Fitting a minibinder to a strand edge of an NADH:ubiquinone oxidoreductase subunit

A tryptophan stood just past the end of a target strand, with four side chains of the starting binder gathered around it. The target was a Bacteroidota protein containing the NADH:ubiquinone oxidoreductase 30 kDa subunit domain, and the binder had 91 residues. All structures and outcomes here were computed, and none was confirmed by experiment.

Target sequence: MNKEELKIRLGELFPAAAFEEGGEWTTVTIDAAEWEGFAREIRWAEGLAFDYLFCVTAVDWRTHFTMVYHLTSTLHRHTLVVKVKLDHEQPVIRTVSDIWRTAEFHEREAFDLMGVVFTGHPDLRRLFMTDDWKGWPLRKDYEDPVNMIKL

Starting binder: MIRTFLAIDKDGNWFVETGNFPDNLSKKEMIEIVKKTIKKVYPDIEIVAILEIDEDDLSKLSKEELEFLRENGDDVEKVVKFLKKKKKKRQ

That tryptophan was the target's W61. The binder's second strand paired with the target's backbone from F54 to D60, beside helical target residues H106, E109, L113 and M114. Below, changed residues are always the binder's, and the partners they touch are the target's.

The first candidate, E17->H + T18->S, altered the pairing strand. E17 had touched C55 and hydrogen-bonded to T57, while T18 had paired with V56 and met H106. The result was a predicted gain, and this became the running best. H17 kept its predecessor's contacts, and S18 added hydrogen bonds to H106 and E109. These may have helped, though neither change was tested alone.

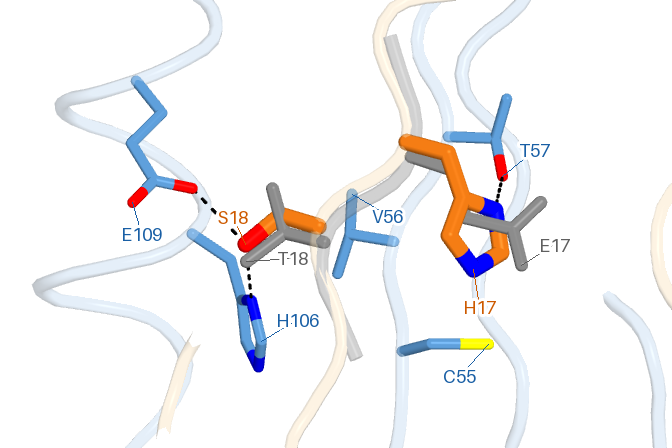
E17->H + T18->S near target C55, T57, H106 and E109, with old side chains gray, new ones orange and target residues blue. Dashes in these pictures mark polar contacts in a single prediction; the text goes by what most predictions agree on, which may be fewer bonds.

In K40->E + Y42->F, the first-helix lysine had lain against W25 and formed a salt bridge with E24, and the loop tyrosine had touched W61, V68 and K83. Predicted stability was essentially unchanged. F42 also reached V59, while E40 bonded to the backbone of E24 but sat near its like charge, so the effects may have cancelled.

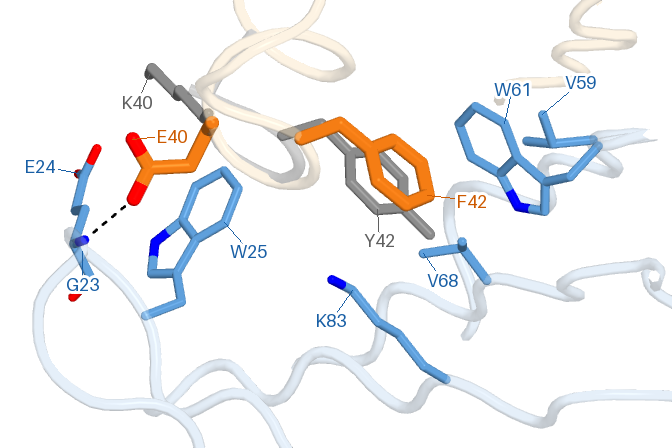
K40->E + Y42->F with target E24, W25, V59 and W61.

V16->I + Y42->F combined the same tyrosine change with one at a strand valine resting on L113 and M114. The prediction hardly moved. I16 extended to L138 and F42 to V59, but the binder's L58 left M129.

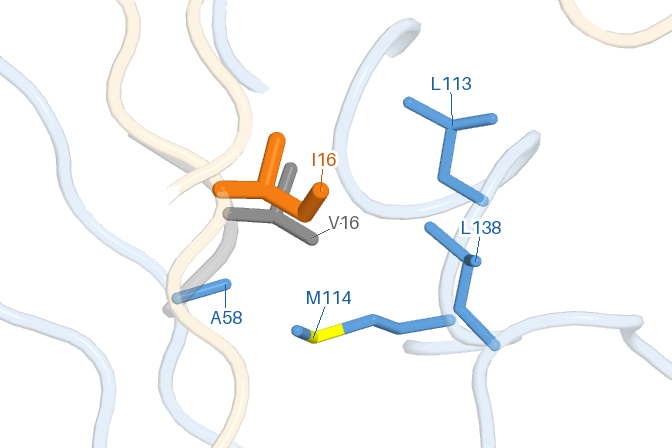
V16->I with target A58, L113, M114 and L138.

N13->Q + L66->Y replaced an asparagine that touched W61 and bonded to R62, and a second-helix leucine that met W133. No difference was predicted. Q13 lost the hydrogen bond, and Y66 lay against P137 instead.

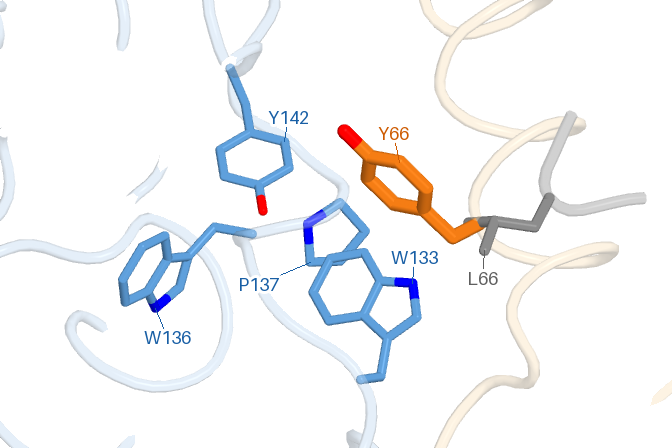
L66->Y with target W133, P137 and Y142.

Y42->F + L58->E joined the tyrosine change beside W61 to one at a loop leucine touching L113 and M129. The pair was predicted to stabilize the complex and was carried forward. F42 again added V59, suiting a nonpolar patch, whereas E58 had no lasting partner. Since F42 had brought no gain in earlier pairings, the contacts left this result unexplained.

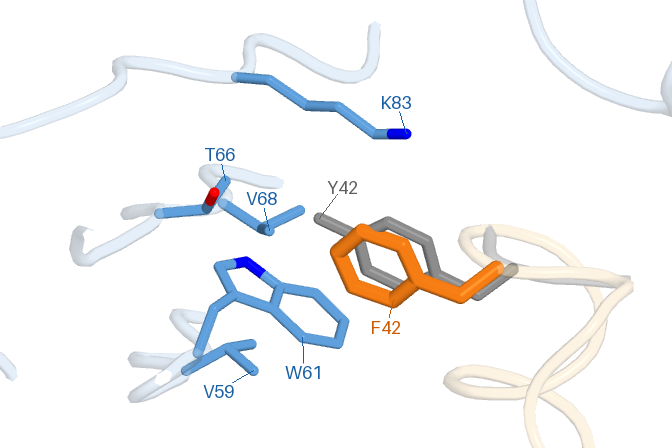
Y42->F with target V59, W61, V68 and K83.

Next came N20->D + L66->K. N20 had bonded to Y52 and paired with F54, and L66 by now rested on M129 and P137. The candidate was predicted to match the running best. D20 preserved both bonds and leaned on F54, while K66 made no persistent contact, suggesting that the leucine was dispensable.

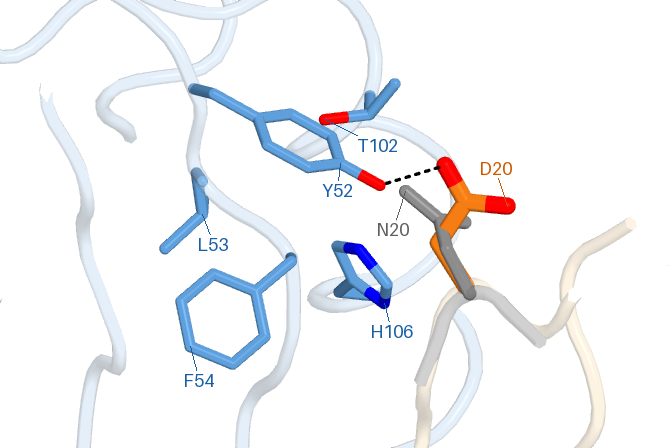
N20->D with target Y52 and F54.

G19->H + R70->L involved a strand glycine that only grazed F54, C55 and H106, and a second-helix arginine that touched P137 and bonded to the K134 backbone. The predicted effect was neutral. H19 settled against C55, and L70 retained P137 without the hydrogen bond.

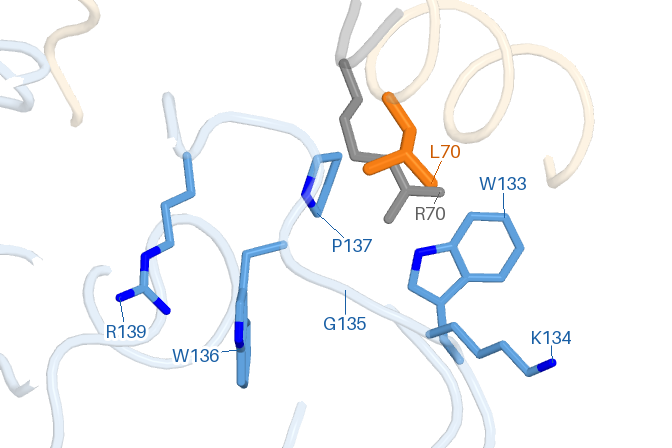
R70->L with target K134 and P137.

Two loop residues changed in I45->M + D74->E, the isoleucine having touched W61 and the aspartate having formed a salt bridge with R62. Neither gain nor loss was predicted. M45 stayed on W61 and E74 switched to K140, so each kept a similar role.

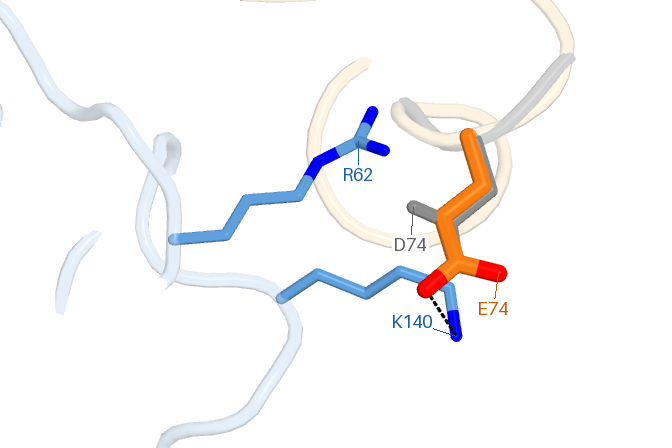
D74->E with target R62 and K140.

V16->L + S18->E returned to the strand, where valine paired with A58 and touched L113 and M114, and serine paired with V56 and bonded to H106. A predicted gain made this the running best. L16 added packing against E109 and A110 and a backbone hydrogen bond to H106, and the binder's D74 now bridged to K140 as well. E18 lost the serine's hydrogen bond and approached the like-charged E109, so the leucine's longer reach seemed the likelier source of the gain.

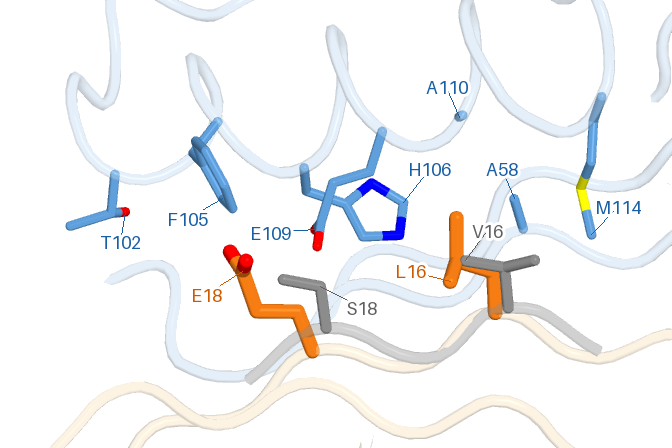
V16->L + S18->E with target A58, H106, E109, A110 and M114.

In W14->A + K63->V, the strand tryptophan had paired with D60 and covered L138, and the second-helix lysine had lain along M129 and W133. This candidate was predicted to destabilize the complex. A14 kept only the backbone pairing, V63 kept only W133, and the binder's L69 left L138. Shortening both side chains probably thinned the nonpolar packing against the target's long loop.

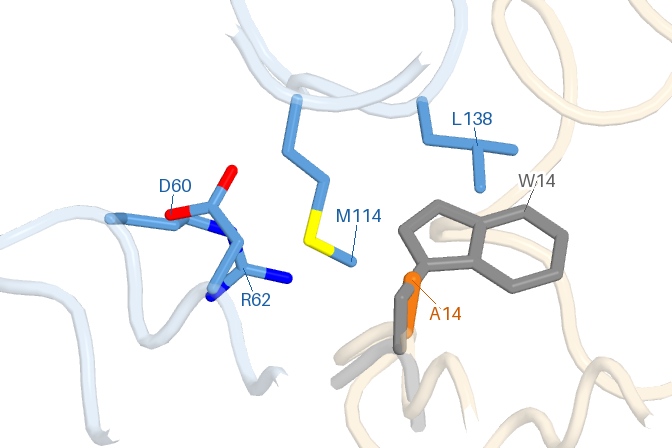
W14->A with target D60, M114 and L138.

G19->R + L66->K revisited the glycine skimming F54 and C55 and the leucine on M129 and P137. Predicted stability stayed about level. R19 touched C55, and K66 met L113 and formed a salt bridge with D112, perhaps offset by the binder's T4 leaving E109 and its W14 leaving L138.

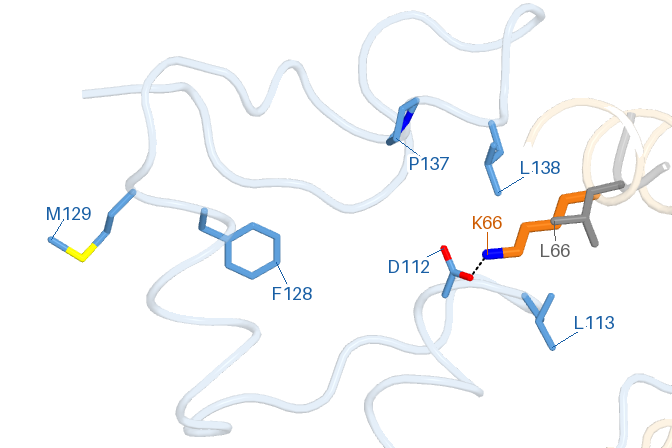
L66->K with target D112, L113, M129 and P137.

V41->M + D54->N changed a first-helix valine that touched V68 and bonded to K83 through its backbone, and a loop aspartate lying on F128 near E109. The outcome was a predicted tie. M41 added T57 and H70, but the binder's F15 and K40 lost packing. N54 removed a like-charge pairing and had no regular partner.

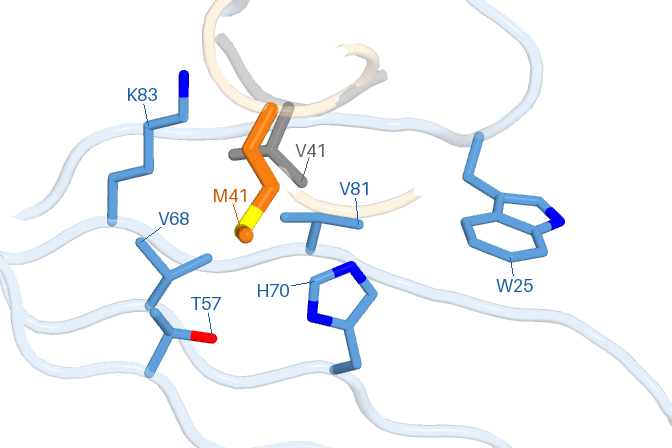
V41->M with target T57, V68, H70 and K83.

N13->M + W14->I altered strand neighbors that had rested on W61 and L138, respectively. A large loss was predicted. M13 touched W61 and R62, while I14 kept the D60 pairing but traded L138 for M114 and K140. The binder's L69 again left L138, and its R70 lost the bond to K134. A smaller aliphatic side chain may have been a poor substitute for the broad indole ring, although M13 could have shared responsibility.

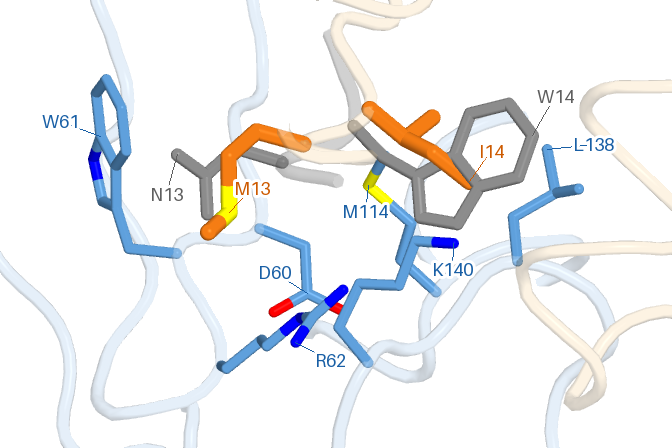
N13->M + W14->I with target D60, W61, R62, M114, L138 and K140.

L16->V + D74->N replaced the leucine spanning E109, A110, L113 and M114, and the aspartate bridging R62 and K140. Together they gave a predicted loss. V16 gave up E109, A110 and the bond to H106, and the uncharged N74 formed neither salt bridge. Either deficit could have accounted for the result.

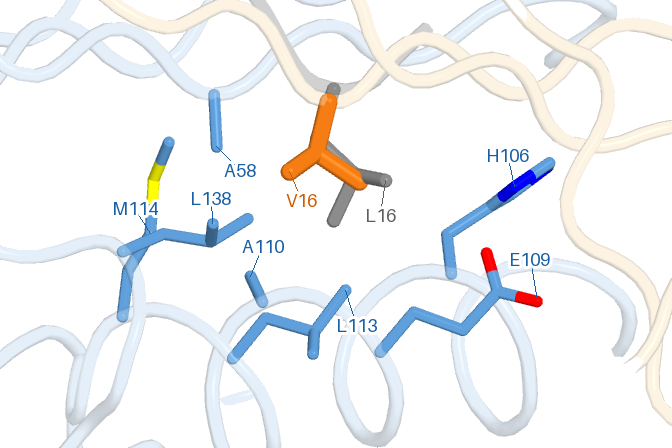
L16->V with target H106, E109, A110, L113 and M114.

L16->F + D54->N took that same leucine together with the aspartate on F128. The complex was predicted to be destabilized. F16 pressed on A58 but lost A110 and the bond to H106, the binder's W14 and F15 shed contacts, and N54 scarcely reached F128. Because N54 had appeared in a neutral candidate, a poorly fitting ring was the more plausible cause.

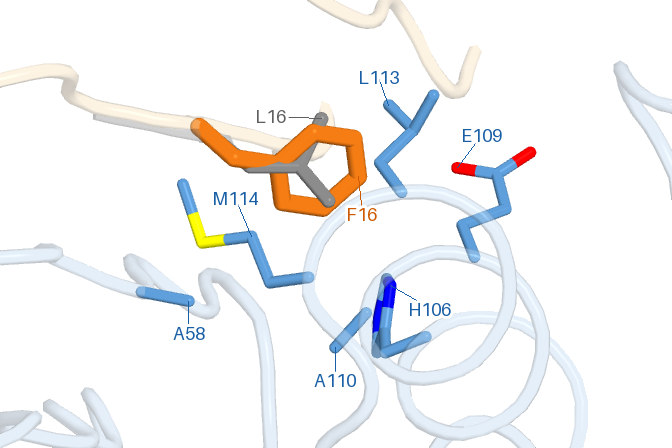
L16->F with target A58, H106, A110, L113 and M114.

K63->G + L69->V trimmed the second helix, where lysine had covered M129 and W133 and leucine had met L138. The prediction was a loss. Neither new residue held the target, and the binder's L66 and R70 also lost contacts. Less packing, perhaps compounded by glycine's weak helix preference, probably loosened this flank.

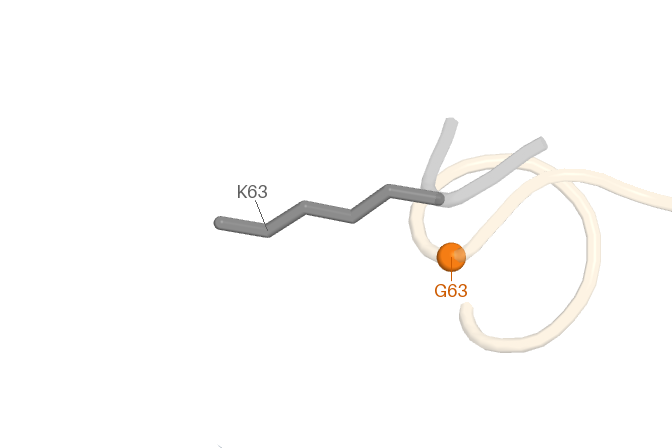
K63->G, with the old binder overlaid on the new pose and no target residue near enough to draw.

E18->W + N20->L replaced the glutamate on H106 near E109 and the asparagine bonded to Y52. Little predicted difference followed. W18 spread over L53 to V56, T102 and H106, and L20 exchanged the hydrogen bond for packing on Y52 and F54. Both kept their backbone pairing, which may have mattered more than added surface.

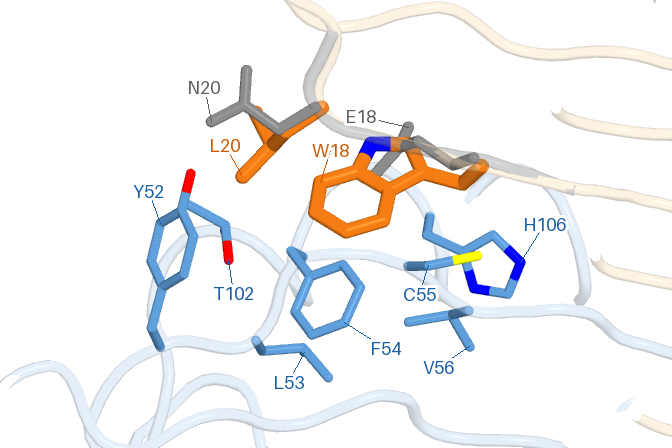
E18->W + N20->L with target Y52, F54, V56, T102 and H106.

The best design overall carried V16->L + E17->H + T18->E + Y42->F + L58->E. It showed a large predicted gain over the start, with a confidently modelled interface.

Final binder: MIRTFLAIDKDGNWFLHEGNFPDNLSKKEMIEIVKKTIKKVFPDIEIVAILEIDEDDESKLSKEELEFLRENGDDVEKVVKFLKKKKKKRQ

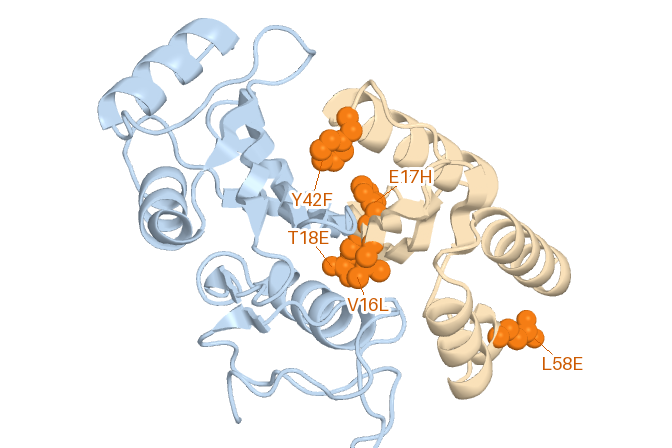
The final complex, with the target pale blue, the binder pale orange and side chains that differ from the start as orange spheres.

The predictions favored a binder whose positions 14, 16, 18 and 20 paired with the target's strand edge, though paired changes made individual preferences tentative. They favored tryptophan at 14 over the target's L138, and leucine at 16 against its A110, L113 and M114. Binder F15, F42 and I45 supplied nonpolar faces around the target's W61, binder K63 and L69 supplied long or greasy side chains for its W133 and L138, and an acidic residue at 74 suited its R62 and K140. Binder positions 18, 19, 20 and 66 accepted varied chemistry. The predictions argued against shrinking 14, putting valine or phenylalanine at 16, trimming 63 and 69, or removing the charge at 74.